The target is a PAZ domain-containing protein from Triticinae, possibly just one domain of it: MGLSLNIDMSSTAFIEALPVIDFVAQILGKDVMSRPLSDANRIKIKKALRGVKVEVTHRENVRRKYRISGVTAQPTHELIFPIDDQMNMKSVVEYFKEMYGFTIQQSHLPCLMVGNQKKANYLPMEPARLLRVRDTQRG

The starting antibody Fv, with VH and VL each numbered sequentially, is: VH: EVQLQQSGAELVRPGASVKLSCTASGFTLTNYLSHWVKQRPEQGLEWIGRILANKGLIRYAPKFQDKATITADTSSNTAYLQLSSLTSEDTAVYYCTRGQRIYANVFDYWGQGTTLTVSS VL: DIQMTQTTSSLSASLGDRVTISCRASQDIGNKLNWYQQKPDGTVKLLIYYANNLQSGVPSRFSGSGSGTDYSLTISNLEQEDIATYFCQQSKNAPFTFGGGTKVEIK

The predicted pose of the binder on its target:
């Protein structure tokens, strides 16, 4: 389980990008998504998402693509990180609201980790969409 | 109940070093910023610096860069402020305080303060 | 560094009065202005964060207002327990700086 069921083989070419939230709800069930995730459920979604490409929707004029490297152990609302080279710190929740006008509604869920090992970025699930469509060129 | 319990008053000589402690109860220091603030009677409140205990990420106000060393021990749930080469200018009350969950540089709970007296 | 100024260092008022304490920043701080109460015994509490948000457990007689560089704390109905020194603090940029404080006394 964990994949959308496509009856028509032609659907593998052009399916609209699936929000990560909806994909995780398909794996875990909507009832489970309303509560903090157990370690078992977190590990389940980590395995399903690792290495998957996503596109972000929280920036008005930019559609950046990332490869998921992991899922945080902490819920999003507990994450604090340096926002610049001067080590100014903000929570992920404050940062997304301030910088993008994006209010994270389900901050009890883990964040995606994207980027390289030395400069991993936090990406909340809500503004992320899977790039699972059949793409003949990698963008 | 969230509490920050600070170590007791210190009377030390000029040139010495001192290490002040701040132990959290009712929460873990993990994933919170722990801040230190200095108060002198005539000078008001001065931010010294902070640490994110689980990552060891430290920042100092420039004027305390060469005076203060901030550390934390997550296993004892305790933050520390070490002050070196003490002078009479270091005589003050020192507070530890916690950054708020969402607004990490808003100080939502404060320790009771530790009085440091530097006297010849 | 952002300088925070509280021009009134002390004030006296009667029980039940409406008291307003002012704070000015040397530059726009984007509503990242916080208010603290320090009791005579040294106890410090957060009252208001980000200009106008009341901290949990703080009486509703406390309120904050302002924007840009000019901010104020209001006590709508002064009580005996409000004898304290009130400090503003900006949390926009390190070093996070405080105003000089305003001591409130009861006549």
């Amino acid at each position: 389980m964990g994949l959308s069921l496509n009856i028509d083989m032609s659907s593998t070419a052009f399916i609209e990008a699936l929000p990560v939230i909806d994909f995780v709800a398909q794996i875990l069930g909507k009832d489970v998504m309303s509560r903090p995730l157990s370690d078992a459920n977190r590990i389940k979604i980590k395995k399903a998402l690792r290495g998957v490409k996503v596109e972000v929707t929280h920036r008005e004029n930019v559609r950046r693509k990332y490869r998921i490297s992991g899922v945080t152990a902490q819920p999003t609302h507990e994450l604090i990180f340096p926002i610049d080279d001067q080590m100014n710190m903000k929570s992920v929740v404050e940062y997304f609201k301030e910088m993008y006008g994006f209010t994270i509604q389900q901050s009890h869920l883990p964040c995606l980790m994207v980027g390289n090992q030395k400069k991993a970025n936090y990406l909340p699930m809500e503004p992320a969409r899977l790039l699972r469509v059949r793409d003949t060129q990698r963008g | 109940e969230v509490q920050l319990q600070q170590s007791g008053a210190e009377l030390v000589r000029p040139g010495a070093s001192v290490k002040l402690s701040c132990t959290a109860s009712g929460f873990t220091l993990t994933n919170y910023l722990s801040h230190w603030v200095k108060q002198r009677p005539e000078q008001g409140l001065e931010w010294i610096g902070r640490i994110l205990a689980n990552k060891g990420l430290i920042r100092y106000a420039p004027k305390f860069q060469d005076k203060a060393t901030i550390t934390a021990d997550t296993s004892s749930n305790t933050a520390y402020l070490q002050l070196s080469s003490l002078t009479s200018e270091d005589t003050a009350v020192y507070y530890c305080t916690r950054g708020q969950r969402i607004y990490a540089n808003v100080f939502d709970y404060w320790g009771q303060g530790t009085t440091l007296t530097v006297s010849s | 560094d952002i300088q925070m100024t509280q021009t009134t260092s002390s004030l006296s008022a009667s029980l039940g009065d409406r008291v307003t304490i002012s704070c000015r920043a040397s530059q726009d701080i984007g509503n990242k202005l916080n208010w603290y109460q320090q009791k005579p015994d040294g106890t410090v509490k957060l009252l208001i964060y980000y200009a106008n948000n009341l901290q949990s457990g703080v009486p509703s007689r406390f309120s904050g207002s302002g924007s840009g560089t000019d901010y104020s704390l209001t006590i709508s109905n002064l009580e005996q327990e409000d004898i304290a020194t009130y400090f503003c603090q900006q949390s926009k940029n390190a070093p996070f700086t405080f105003g000089g404080g305003t001591k409130v006394e009861i006549k």

All structures and binding outcomes here are computed predictions, and none has been measured.

Does the variant with VH N31S and VL A94I lose predicted affinity? No, it gains affinity. In CDR-H1, serine gives up asparagine's hydrogen bond to target Q74 and only grazes E78 and I80. In CDR-L3, the larger isoleucine packs against target N88 and hydrogen-bonds to it through its own backbone, while VH R59 loses its bond to that residue. The closer fit may outweigh the losses, though neither change is tested alone. This design becomes the parent sequence.

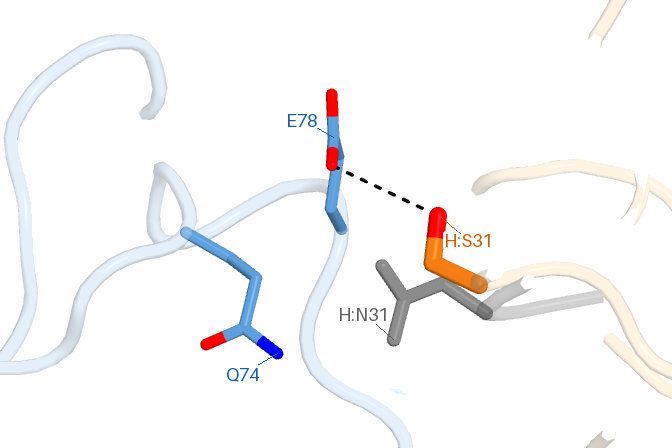
VH N31S near target Q74 and E78, with the old side chain gray, the new one orange and target residues blue. Each close-up shows one of several predicted models, with close polar atoms joined by dashes; only those that persist from model to model count as bonds in the text.

With VH Y103R and VL K32T, would the binder be expected to hold on more firmly? No, far less firmly. In the parent sequence, the CDR-H3 tyrosine rests against target E94, and the CDR-L1 lysine forms a salt bridge with target E98, despite the like charge of target K90 nearby. The variant has no reliable modelled pose, so removing the ring, the bridge or both could be responsible.

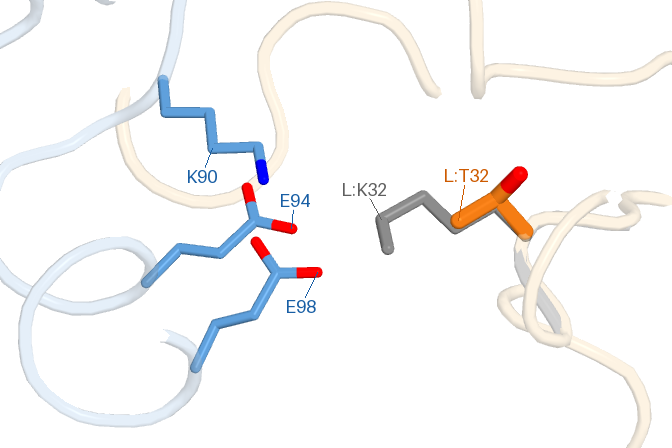
VL K32T overlaid on the parent's pose, beside target K90, E94 and E98.

Weaker or stronger in the prediction: the binder with VH K55Y and VL Y50L? Much weaker, with no dependable pose. The CDR-H2 lysine only brushes target Q74 and Y122, but the CDR-L2 tyrosine both packs against and hydrogen-bonds to target E94. Leucine cannot make that bond, a plausible cost, although the new VH ring may also fit poorly.

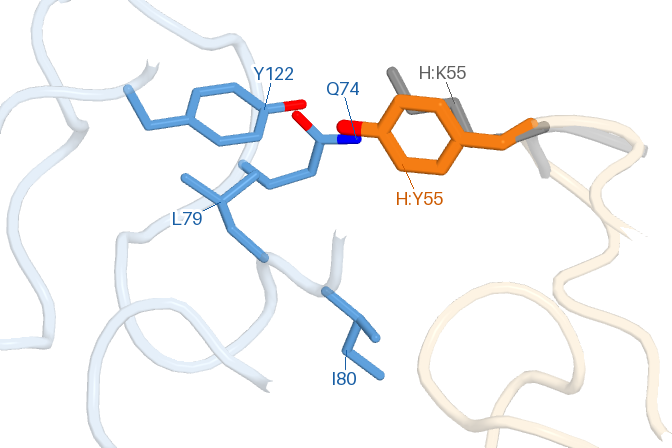
VH K55Y overlaid on the parent's pose, near target Q74, L79, I80 and Y122.

Is the VH I102V variant predicted to lose affinity? Yes, affinity is lost. Both residues at this CDR-H3 position hydrogen-bond through the backbone to target S91 and pack against V93 and E94, so the contacts do not explain the drop. Valine, one carbon smaller, may fill the space less snugly.

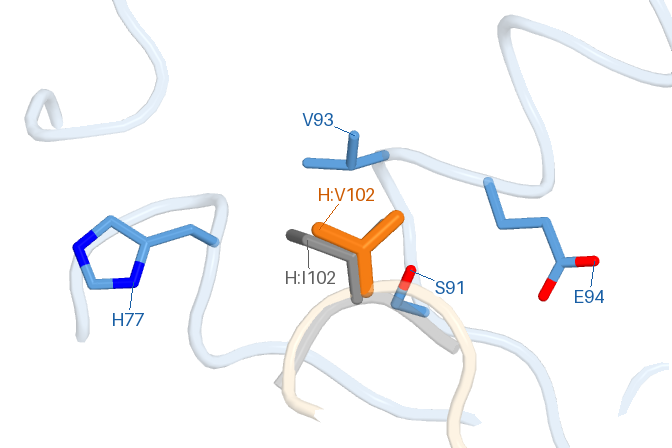
VH I102V among target H77, S91, V93 and E94.

Would VH S31T and VH L33W give a firmer modelled grip? No, a far looser one, and the binder cannot be placed with confidence. In CDR-H1, the serine lies lightly against target E78 and I80, while the leucine packs on target M89. Tryptophan may disrupt that hydrophobic fit, but threonine's share is unknown.

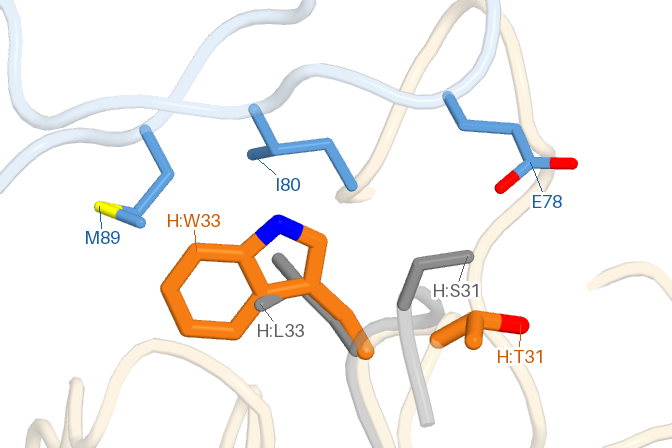
VH L33W and S31T overlaid on the parent's pose, with target E78, I80 and M89.

Is predicted binding weaker or stronger with VH L33Y and VH N105Y? Far weaker, again without a trustworthy pose. Both original residues meet target M89: the leucine packs against it, and the CDR-H3 asparagine hydrogen-bonds to its backbone. Rings here could crowd the methionine and break that bond.

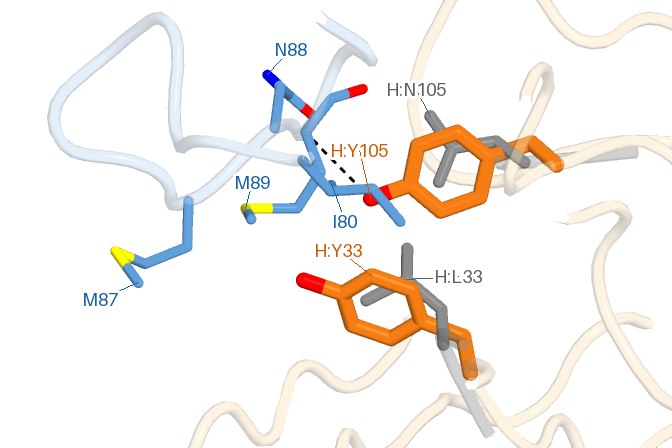
VH N105Y and L33Y near target I80, M87, N88 and M89.

Does VH I102R cost predicted affinity? Yes, a great deal, and no convincing pose emerges. Isoleucine sits against V93 and E94 on a target helix, with its backbone bonded to target S91. Arginine might seem a natural partner for the glutamate, but this site appears to prefer a compact hydrophobic shape to a long, charged one.

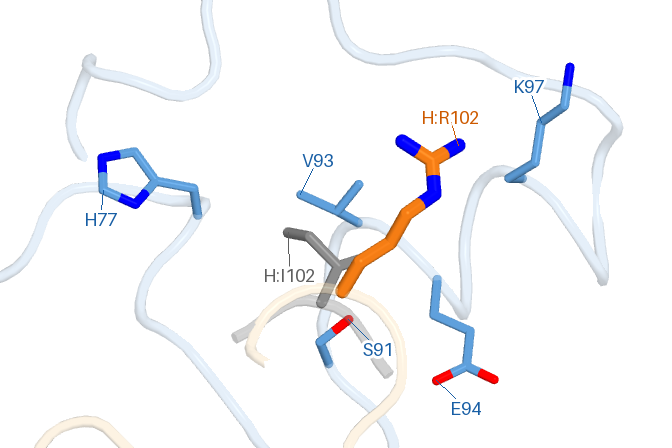
VH I102R with target H77, S91, V93, E94 and K97.

Would the binder be expected to hold on more tightly with VH R59K? Yes, more tightly. In CDR-H2, arginine hydrogen-bonds to the backbone of target Q86 and packs on M87, whereas lysine barely reaches either. These contacts do not account for the gain; perhaps a slimmer side chain with the same charge sits more easily beside this target loop. The change joins the parent sequence.

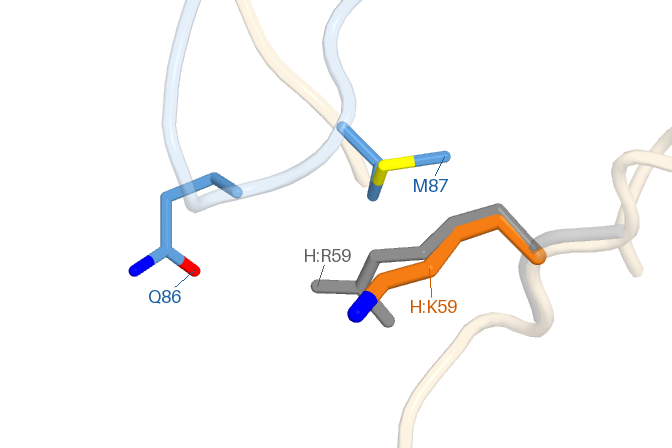
VH R59K beside target Q86 and M87.

Weaker or stronger, as computed: the binder with VH N54L and VH A104V? Stronger. In CDR-H2, leucine packs against target Q74, which asparagine only skimmed. In CDR-H3, valine keeps alanine's contact with target I80 and extends to M89 and K90. Although VH L57 loses its packing on target M87, the added hydrophobic surface probably pays off. Both changes are carried forward, their separate contributions unknown.

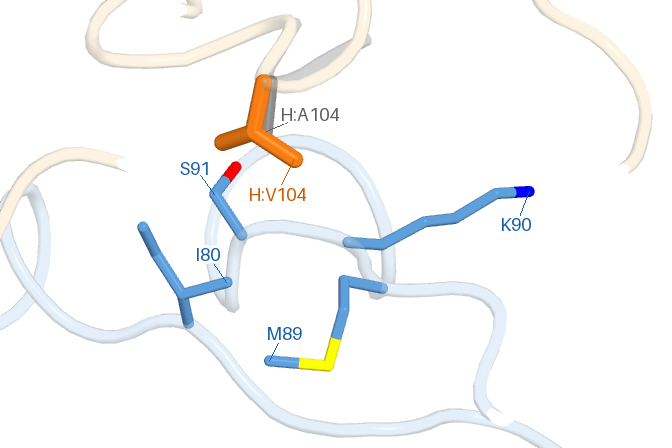
VH A104V against target I80, M89, K90 and S91.

Does the VH V104P variant lose modelled affinity? Yes, it does. Proline still touches target I80 and K90 but no longer M89, and VH L52 loses its packing on I80. Like the earlier alanine, proline misses the methionine, suggesting that valine's reach matters; its ring may also constrain the loop.

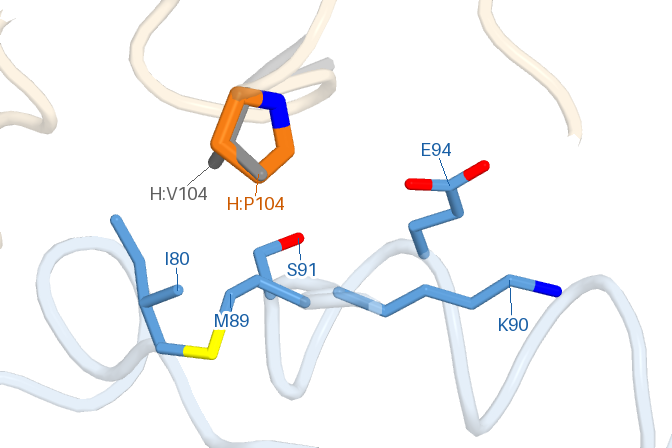
VH V104P near target I80, M89, K90, S91 and E94.

With VH R101N and VL I94T, is the predicted hold any firmer? No, it is much less firm. The CDR-H3 arginine lies against target H77 and E78, which the shorter, neutral asparagine scarcely touches. Threonine loses the backbone hydrogen bond to target N88. VH L57 regains packing on target M87 and VH K59 bonds to the backbone of target Q86, but these apparently cannot compensate.

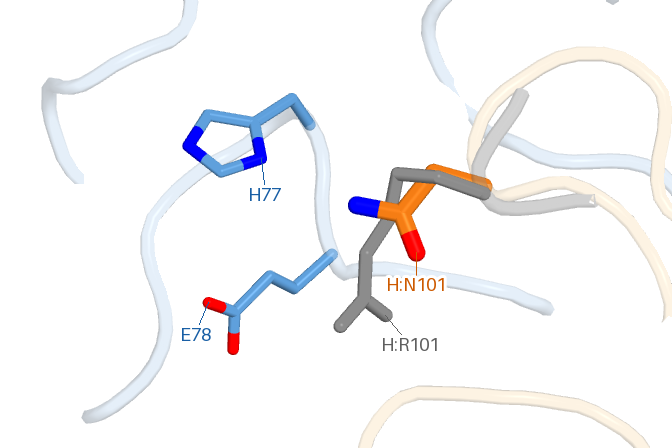
VH R101N beside target H77 and E78.

Weaker or stronger in the model: the binder with VH L33P and VL Y50R? Far weaker. Proline packs on target I80 instead of M89, and arginine replaces tyrosine's packing and hydrogen bond at target E94 with a salt bridge. VL I94 gains packing on target N88, while VH I102 loses it on target H77. Even a well-matched charge does not rescue this pair.

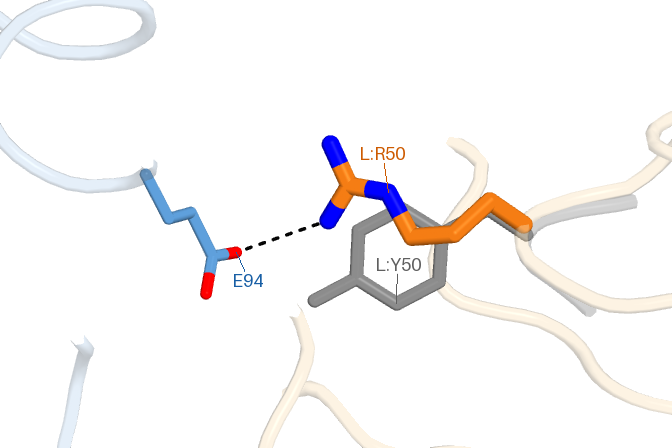
VL Y50R next to target E94.

Is predicted affinity lost with VH I102H and VL K32E? Yes, it falls. Histidine keeps the backbone bond to target S91 and the packing on V93, but loses H77, as does VH R101. Glutamate trades the salt bridge to target E98 for one to K90, and now faces the like charge of E94. VL Y50 leaves target E94 for E98, which VH Y103 also engages. Reversing the charge seems to move the repulsion rather than remove it, though histidine may share the blame.

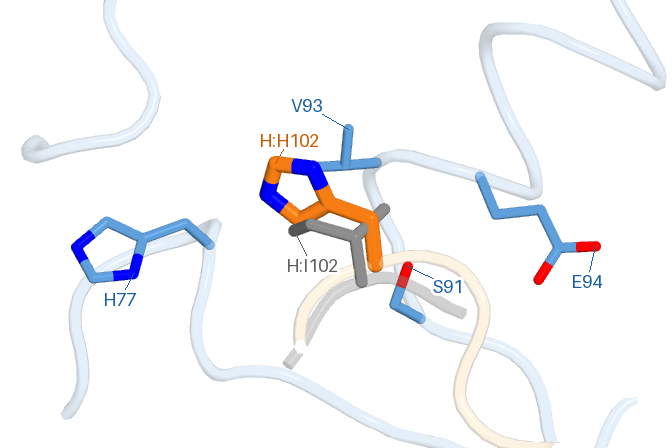
VH I102H among target H77, S91, V93 and E94.

Would VH S31N and VH K59E tighten the predicted hold? No, they loosen it greatly. The restored asparagine hydrogen-bonds to target E78, and glutamate packs on target M87, as lysine does in the current parent sequence. VH L57 gains packing on target M87 and M89. However, VH V104 loses target M89, VL Y50 loses its packing on target E94, and VL I94 loses its bond to target N88. These scattered losses suggest a less favorable seating of the whole binder.

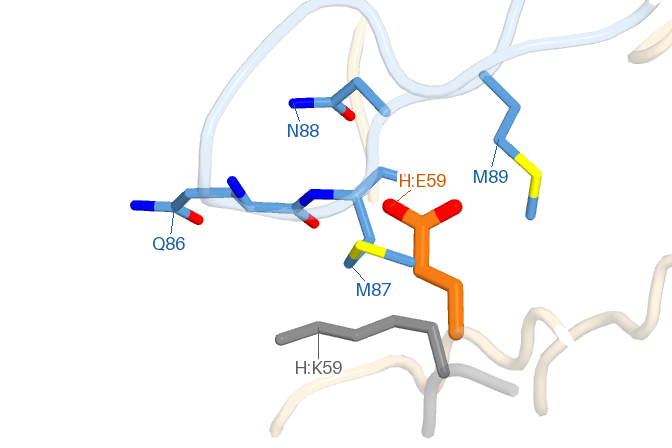
VH K59E near target Q86, M87, N88 and M89.

Is the binder with VH L33F and VH L52P predicted to be weaker or stronger? Much weaker, with no reliable pose. The original leucines pack against target M89 and I80, respectively. Phenylalanine keeps the hydrophobicity but changes the shape, and proline could distort CDR-H2; either might spoil the fit.

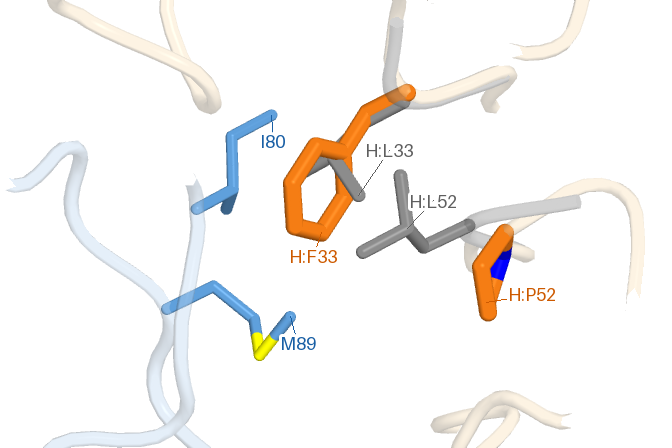
VH L33F and L52P overlaid on the parent's pose, with target I80 and M89.

Does the variant with VH R101I and VL Y50F lose computed affinity? Yes, heavily, and its pose is uncertain. Isoleucine lacks arginine's reach and charge beside target H77 and E78. Phenylalanine keeps the ring but lacks the hydroxyl for bonding to target E94. Both losses are plausible causes, and this design cannot separate them.

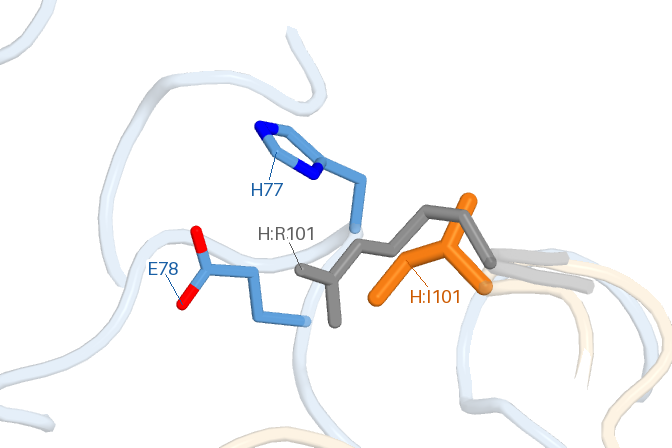
VH R101I beside target H77 and E78.

The best design carries VH N31S, N54L, R59K and A104V with VL A94I. It is predicted to bind far better than the starting antibody, with a confidently modelled interface: VH: EVQLQQSGAELVRPGASVKLSCTASGFTLTSYLSHWVKQRPEQGLEWIGRILALKGLIKYAPKFQDKATITADTSSNTAYLQLSSLTSEDTAVYYCTRGQRIYVNVFDYWGQGTTLTVSS VL: DIQMTQTTSSLSASLGDRVTISCRASQDIGNKLNWYQQKPDGTVKLLIYYANNLQSGVPSRFSGSGSGTDYSLTISNLEQEDIATYFCQQSKNIPFTFGGGTKVEIK

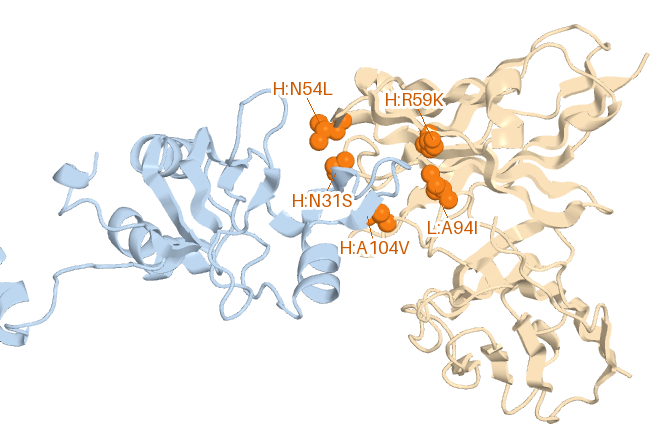
The final complex, with the target pale blue, the binder pale orange and side chains that differ from the start as orange spheres.

For this target, the predictions favor aliphatic side chains around its I80 and M89, supplied by VH L33, L52 and V104, with VH L54 against target Q74. Isoleucine at VH 102, against target H77 and V93, fares better than every alternative tried. Hydrogen bonds involving the backbone run along the target's M87 to S91, from VH R50, N105 and I102 and VL I94, while VH K55 bonds to target Y122.

The acidic residues on the target's helices appear to suit long basic side chains and tyrosines: VH R101 at E78, VL K32 at E98, and VH Y103 and VL Y50 at E94. Lysine is favored at VH 59, and serine at VH 31 accompanies the best results.

The predictions argue against proline at VH 104 and against valine or arginine at VH 102. With less certainty, because the changes come in pairs, they also discourage aromatics or proline at VH 33, charge reversal at VH 59 or VL 32, and replacing VH R101 or VL Y50.